Designing a minibinder against Si:dkey-31c13.1

A cysteine in a loop, with a serine and a lysine just before it, marked the center of a binding site on Si:dkey-31c13.1, a protein from Cyprinoidei fish. Our starting point was a helical minibinder of 71 residues directed at that site. Every structure and every effect on binding described here was computed, not measured.

The target sequence was: MAAGYIQRFPSKRCFERNFKSYVHDTMTKFVVWTKDRSFGVEDPKLGSKCIVWELQYVPFDGIPFMLVGRMVYSCHRGADKHKHQKQKRQEQLLDDSSDHSNKEKRRRLRVSKKLDCPARIYVVHLIRFPDYKIPENIPKQRKASACQLRRAIASNPSAVKFDEQYVAYFPGVDEHKKHTVVGEATEIQETVDTTVQKPIETLVDDGNTPTQDDDTNRIKQKQQKCESLLREISELTSDLHDELFLDSLTVRLKDLLEDVRCHTSHDATLPVPYTPPCKKRKCLEPLNAIPENHPSTAVEDLAVMEKQ

The starting binder was: SVEIIIELLEEARDRGITSPSQFVEFMYDYQQDNGVEISEEALQALWQIFFEYENFEDAIAAALRYFRERR

Computed backbone of the complex, before any changes:
């Protein structure tokens, strides 16, 4: 039995990589149900966002954050509400026109409901402010910290440091009701193919120039920046004592290492089974409605609840 | 527009939303469901009002008063 679980990611790319692993490991297929326009933007506007301390899938840990946007995926077998309703309406039209007897209300709807899988992946895009962490979930501390953060944003938003985080809920296998989890996904996300048009060859100017030196210099600066970040991560890691976080960090570092190896190796000798990655084949997203209001967020803001 | 945020605030109150965190999640749902987008200026004013009040019911009432005056 695999229960649903929550996982945190430092970037959209890390989430997307894990999403691909999740669907492969569980032999499932998911389609986008809803996506906020602001989900995944790189430079979110801080002044228009609310400072909060927890959300449905984001428990309080003392660090205030802002919700940038949300995305929801639905199991592809949970399916096309629009298509399902069209089919149901057509069945009723045929029944009304050809069969007018007073049939008892026998349940003829079961066939349609068997395709309505409720499994969903919920993802929130956050920005967090570790410099404003509070030790206890006390109204006075929350208000004082939020006041400092708002003042800093109003004074100079570009100087306010924050960490990006994506928090995802992945459903357990038992949440896939009404079908087996054997659906083989043959669709491939196209997200990268058109943007991967690397004009590697075009940089070969005829040495007309300082341009070549400028490109080399710019690349060198980026390399040095990456090396500096890696060194700082290494130093900070020696101070970490949270075993759970270290395990998570190790996974993320291994993923990053794999990415770098792929880009530096140019290894075309890997006999790629013929599934050219990066090509979106044809992924249908039939879904568009999710009814339930949800979550009584257990979040408590100070402003609530005063002596009645 | 100002009317959109007034309707949002009234609906949040009718649904019994009791905190800024619940309101933020509701606001995103509302915008998605109704195909609307609240301006950044309105949101900045709204969050400032929410920050100034400790009681969320009072914060909602103050926000409604603020935006109704600017209709």
């Amino acid at each position: 039995m695999a229960a649903g679980y929550i996982q945190r990611f430092p970037s959209k790319r890390c989430f997307e990589r894990n999403f691909k692993s999740y669907v492969h490991d569980t032999m499932t297929k998911f389609v986008v149900w809803t996506k906020d326009r602001s989900f995944g933007v790189e430079d979110p506007k801080l002044g228009s966002k609310c400072i909060v301390w927890e959300l449905q899938y984001v428990p309080f840990d003392g660090i205030p954050f802002m919700l940038v946007g949300r995305m929801v995926y639905s199991c592809h077998r949970g399916a096309d509400k629009h298509k399902h309703q069209k089919q149901k309406r057509q069945e009723q039209l045929l029944d009304d026109s050809s069969d007018h007897s007073n049939k008892e209300k026998r349940r003829r709807l079961r066939v349609s409901k068997k395709l309505d899988c409720p499994a969903r992946i919920y993802v929130v895009h956050l920005i967090r402010f570790p410099d404003y962490k509070i030790p206890e979930n006390i109204p006075k501390q929350r208000k004082a910290s939020a006041c400092q953060l708002r003042r800093a944003i109003a004074s100079n938003p570009s100087a306010v440091k924050f960490d990006e985080q994506y928090v995802a809920y992945f459903p357990g296998v038992d949440e896939h009701k009404k079908h087996t989890v054997v659906g083989e996904a043959t669709e491939i996300q196209e997200t990268v193919d058109t943007t991967v048009q690397k004009p590697i060859e075009t940089l070969v100017d005829d040495g007309n120039t300082p341009t070549q030196d400028d490109d080399t210099n710019r690349i060198k600066q980026k390399q040095q920046k990456c090396e500096s970040l890696l060194r700082e991560i290494s130093e900070l890691t020696s101070d970490l004592h949270d075993e759970l976080f270290l395990d998570s960090l190790t996974v993320r570092l291994k993923d990053l290492l794999e990415d770098v190896r792929c880009h530096t190796s140019h290894d075309a000798t890997l006999p790629v089974p013929y599934t050219p990655p990066c090509k979106k084949r044809k992924c249908l997203e039939p879904l568009n409605a999710i009814p339930e209001n949800h979550p009584s967020t257990a979040v408590e803001d100070l402003a609530v609840m005063e002596k009645q | 527009s100002v009317e959109i945020i007034i309707e949002l605030l009234e609906e949040a109150r009718d649904r019994g939303i009791t905190s800024p965190s619940q309101f933020v999640e509701f606001m995103y749902d509302y915008q998605q469901d109704n195909g609307v987008e609240i301006s950044e200026e309105a949101l900045q004013a709204l969050w400032q009002i929410f920050f100034e009040y400790e009681n969320f019911e009072d914060a909602i009432a103050a926000a409604l008063r603020y935006f109704r005056e600017r209709r």

In the starting model, the binder's second helix laid Ser21, Val24, Glu25 and Tyr28 across a target surface that included Cys50, Val52, Leu55 and Leu67. Its third helix set Trp47 against the cysteine's loop and Phe51 against a target helix. Binder Asp29, Glu37 and Glu40 formed salt bridges with target Arg70, Arg37 and Lys45, respectively. Each candidate was made from the best design so far, the parent, and compared with it.

The first candidate was S19W+L43H. Binder Ser19, in a loop, had no stable target contact, while Leu43 in the third helix grazed target Ser48. The pair was predicted to be strongly deleterious, and no reliable binding pose emerged. Histidine may have disturbed the leucine's hydrophobic packing, but the two effects could not be separated.

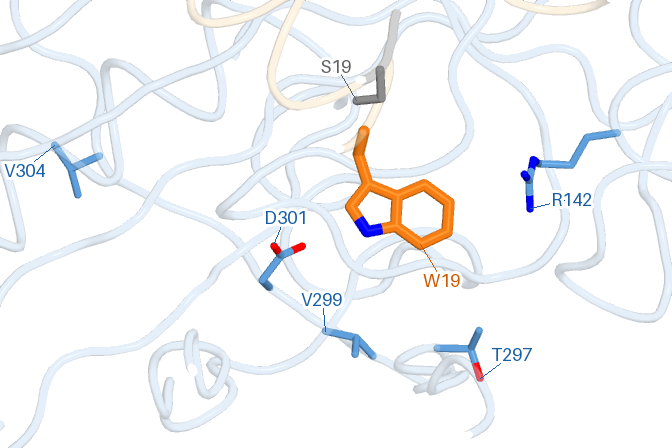
S19W with target Arg142, Thr297 and Val299, showing the old side chain in gray, the new one in orange and target residues in blue. Throughout, dashed lines are the polar contacts of just the one model drawn; the description keeps to bonds found in a majority of the models.

Next came Q32E, at a second-helix glutamine that lightly touched target Thr34, Lys35 and Asp36. It scored below the parent. The pose shifted, and the new carboxylate sat near target Asp36, so repulsion between like charges was the likely cost.

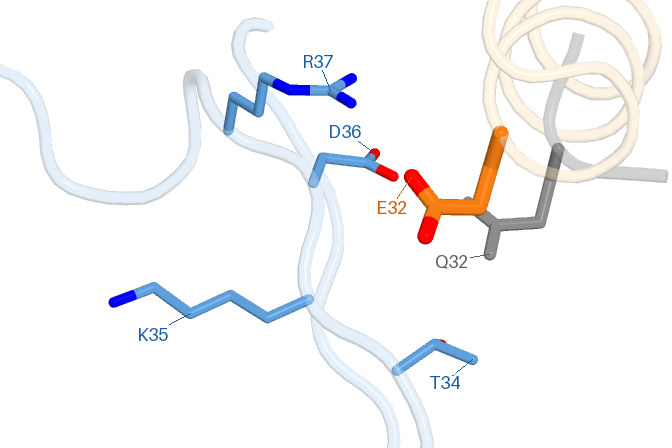
Q32E beside target Thr34, Lys35, Asp36 and Arg37.

S19M+N55M replaced two polar loop residues, neither in steady contact with the target. The calculation disfavored it. Neither methionine found a lasting partner. As the binder moved, its Tyr28 gained packing against target Val68, but Ser21 lost a hydrogen bond to the backbone of target Glu54, and Phe51 left target Ala146. The penalty may therefore have been indirect.

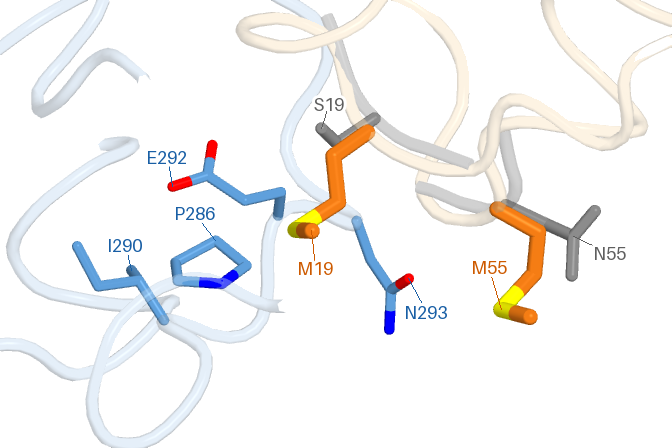
S19M+N55M with target Pro286, Ile290, Glu292 and Asn293.

W47T changed the tryptophan that lay across target Ser48, Lys49 and Cys50 and hydrogen bonded to the Ser48 backbone. It was expected to reduce affinity sharply. The binder could no longer be placed with confidence. An indole offers a broad face and a hydrogen bond donor together, and threonine was probably too short to supply either here.

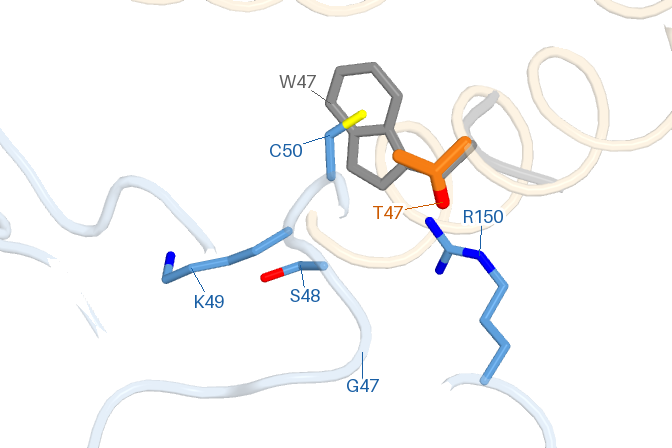
W47T beside target Ser48, Lys49 and Cys50.

Q44N shortened a third-helix glutamine that rested on target Gly47 and Ser48. It was predicted to be neutral and was not kept. In the shifted pose, asparagine only brushed Gly47, suggesting that the original packing contributed little.

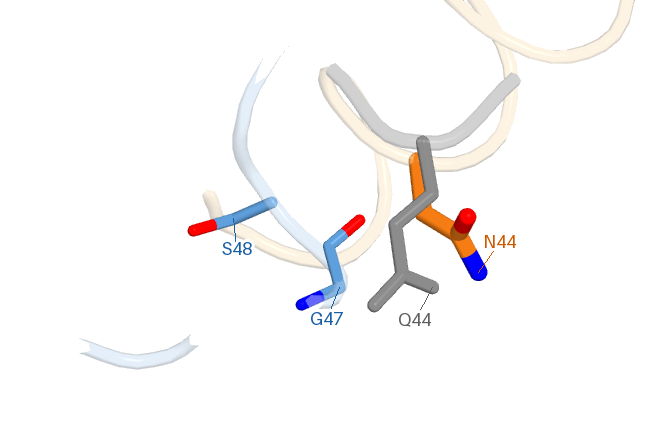
Q44N beside target Gly47 and Ser48.

P20N+W47V altered a second-helix proline that grazed target Cys50, along with the tryptophan covering that same loop. This candidate scored far below the parent and had no dependable pose. Valine, though hydrophobic, lacks the indole's reach and hydrogen bond, a plausible explanation, although losing the proline may also have mattered.

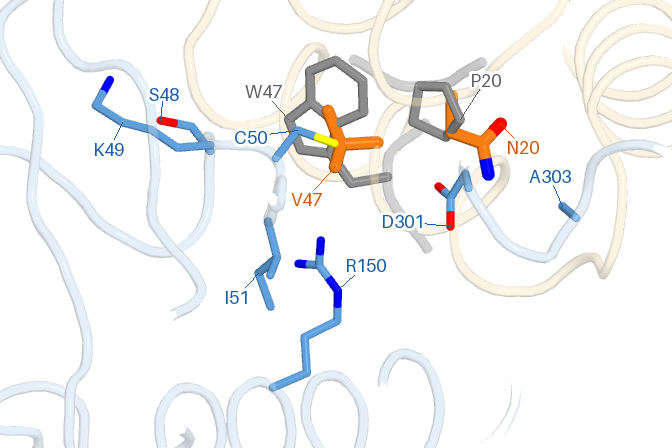
P20N+W47V with target Ser48, Lys49, Cys50 and Ile51.

L43Y put an aromatic ring in place of the leucine that just reached target Ser48. It was strongly disfavored by the calculation, with no convincing complex. Both candidates with a ring at this position had now fared badly, suggesting that Leu43 filled a tight space supporting the binder's own helices.

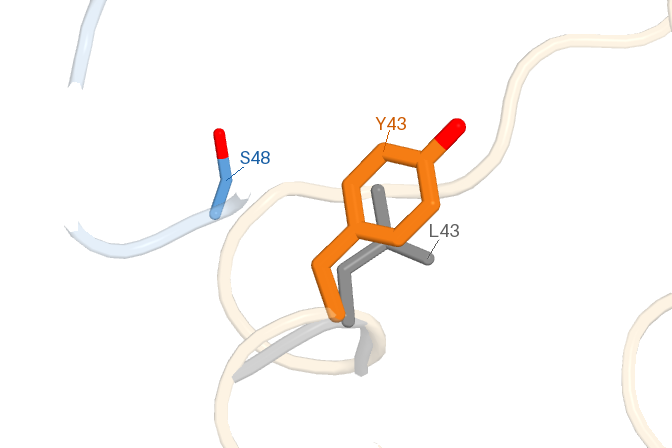
L43Y beside target Ser48.

S19M+W47D combined a mutation at the noncontacting loop serine with an acid in place of the tryptophan on target Ser48 through Cys50. It was predicted to be highly deleterious. Binder Asp47 did form a salt bridge with target Arg150, and Glu25 gained one with target Arg70. However, the indole's contacts were gone, and binder Val24 slid from target Leu67 toward Val52, among other losses. New charge pairs apparently could not make up for that packing.

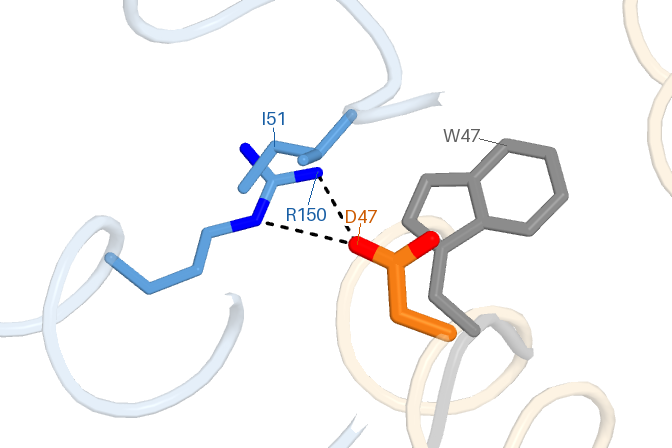
W47D with target Ile51 and Arg150.

Still working from the starting design, D14A removed a first-helix charge that had no regular target partner. It was expected to enhance affinity, and this candidate became the parent. In a shifted pose, Ala14 packed against target Leu287, far along the chain from the main site. That contact may have helped, as may alanine's greater preference for helices.

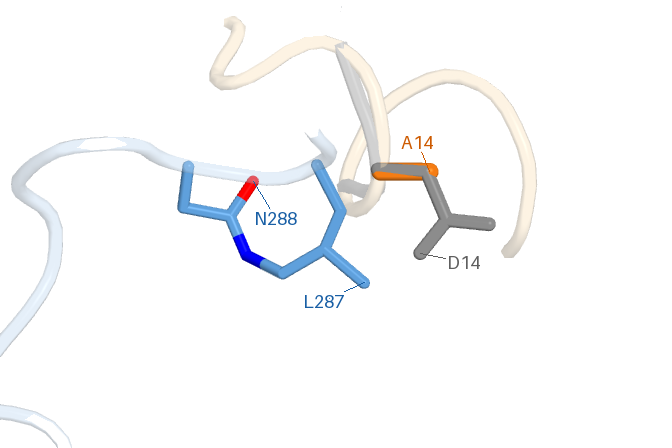
D14A near target Leu287 and Asn288.

V24A+E52R trimmed the valine seated on target Cys50 and Leu67 and reversed the charge of a third-helix glutamate that skimmed target Lys143. It scored below the new parent. The binder adopted a different pose, with Ala24 faintly touching target Pro10, Ser11 and Cys14, and Arg52 making no steady contact. A smaller hydrophobic anchor, a positive charge near lysine, or both could have displaced it.

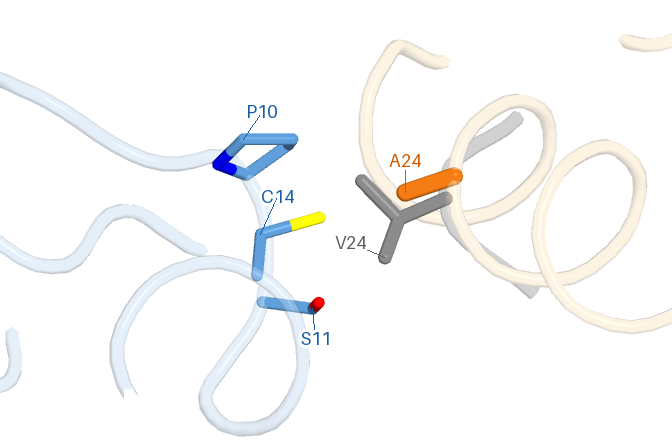
V24A with target Pro10, Ser11 and Cys14.

E11R reversed a first-helix charge at a position without sustained target contact. It was predicted to be strongly deleterious. The arginine found no partner either, but the pose shifted. Binder Tyr28 lost its hydrogen bonds to the backbone of target Leu67 and Val68, and Glu40 stopped packing against target Lys45. These changes did not clearly explain so large a penalty.

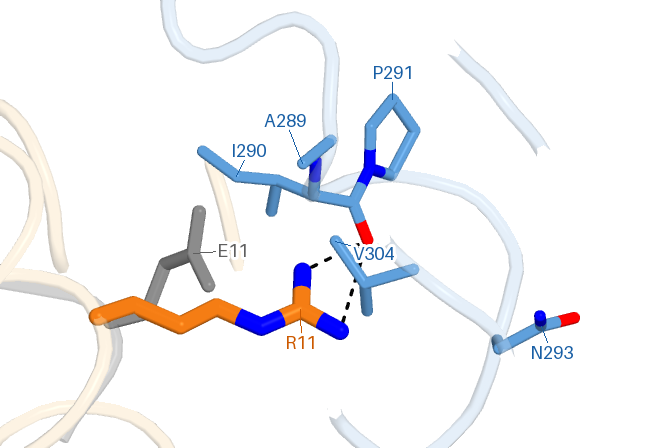
E11R with target Ala289, Ile290, Pro291 and Asn293.

E11R+S21G paired that same reversal with removal of the second-helix serine side chain, which in the parent lay against target Val52. The pair scored above the parent, and both mutations were carried forward. Arg11 still had no stable contact, and Gly21 only grazed target Val52, Glu54 and Leu55. Elsewhere, binder Glu52 gained a backbone hydrogen bond with target Lys143, and the binder's own Glu54 settled against target Pro139 and Lys140, while Phe51 left target Ala146. Tyr28 again lost its hydrogen bonds, so their loss alone seemed tolerable. Adding glycine had reversed the outcome of E11R, perhaps by letting the binder lean toward the target helix, though S21G was never tried alone.

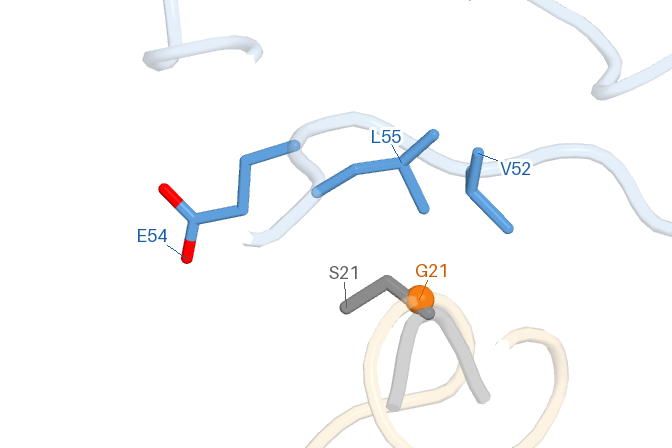
S21G beside target Val52, Glu54 and Leu55.

V24E+E52M changed the valine on target Cys50 and Leu67 and the glutamate now bonded to target Lys143. It was expected to reduce affinity greatly, and no trustworthy pose was found. Burying a carboxylate in a hydrophobic patch was the likeliest problem, but both mutations of Val24 had come with a change at position 52.

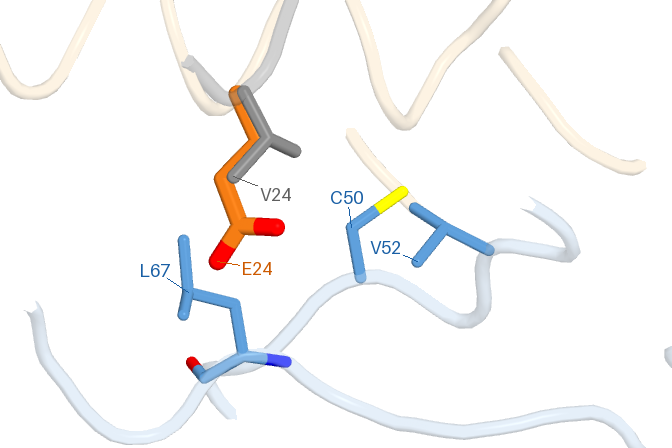
V24E beside target Cys50, Val52 and Leu67.

F51M+E54Y replaced the phenylalanine then resting on target Cys147 and Arg150, and the loop glutamate against target Pro139, Lys140 and Lys143. It was predicted to be neutral, so the parent stayed. Met51 touched the same partners plus target Ala146, Tyr54 kept the glutamate's neighbors, and binder Glu25 lost packing against target Gln56. Both positions seemed tolerant, unless opposing effects had canceled.

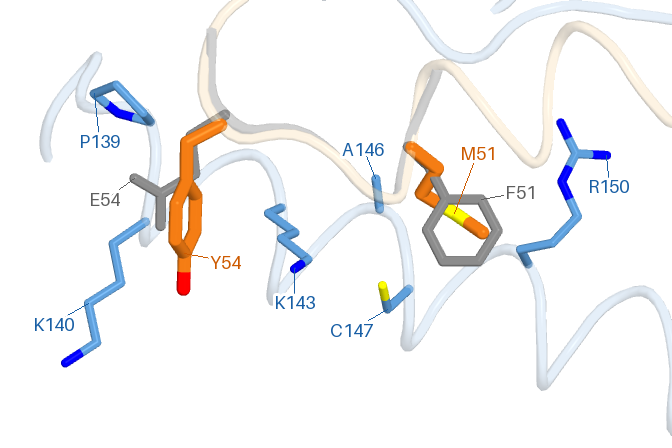
F51M+E54Y with target Pro139, Lys140, Lys143, Ala146, Cys147 and Arg150.

E7D+F51D shortened a first-helix glutamate with no steady target contact and put an acid in place of the phenylalanine on target Cys147 and Arg150. It was predicted to be beneficial, and both mutations were kept. Asp7 remained without a partner, whereas Asp51 formed a salt bridge with Arg150. With the accompanying shift, binder Tyr28 packed against target Arg70, and Glu40 lost its salt bridge to target Lys45. Pairing the arginine's charge was the most plausible source of the gain, although neither mutation was tested separately.

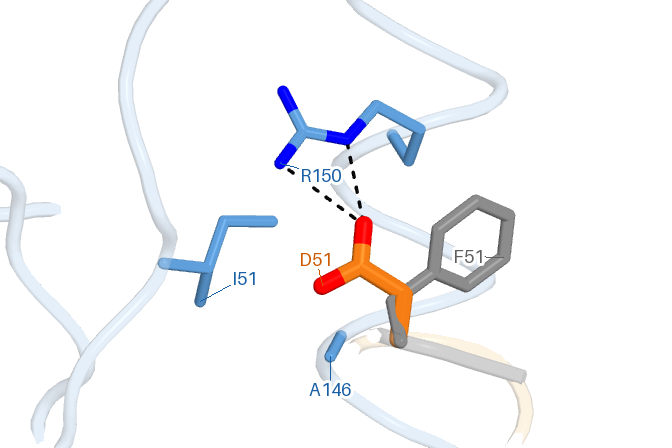
F51D with target Ile51, Ala146 and Arg150.

That candidate, E7D+E11R+D14A+S21G+F51D, was the best overall. It scored far above the starting design, and its interface was predicted with confidence.

Its sequence was: SVEIIIDLLERARARGITSPGQFVEFMYDYQQDNGVEISEEALQALWQIFDEYENFEDAIAAALRYFRERR

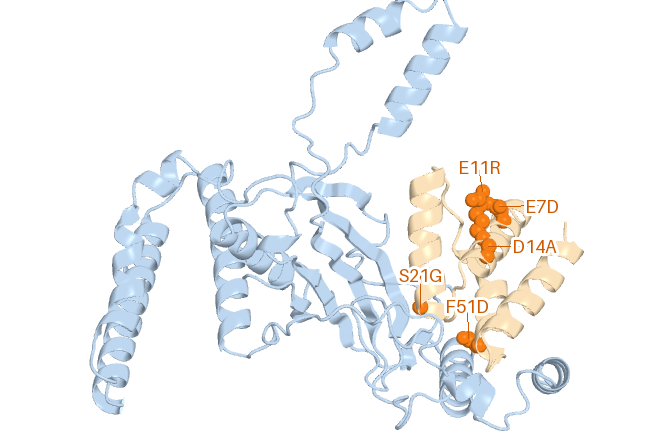
The final complex, with the target in pale blue, the binder in pale orange and side chains that differ from the start as orange spheres.

So what did this target want from a binder? The predictions favored a hydrophobic center, with tryptophan at binder position 47 to cover target Ser48 through Cys50 and bond to the backbone, valine at 24 against target Cys50 and Leu67, and leucine at 43 in apparent support. Binder Tyr28 and Glu25, never varied, extended the interface over target Leu67, Arg70, Leu55 and Gln56.

Around that center, the favored design offered acids to a basic rim. Binder Asp29, Glu37, Glu40, Glu41 and Asp51 paired with target Arg70, Arg37, Lys49, Lys45 and Arg150, respectively, while binder Glu52 and Glu54 met the target helix around Lys143. Alanine was preferred at binder position 14, and neutral glutamine at 32. The calculations argued against an acid near target Asp36, a small residue at binder position 47, a ring at 43, arginine at 11 without glycine at 21, and probably a smaller or charged side chain at 24.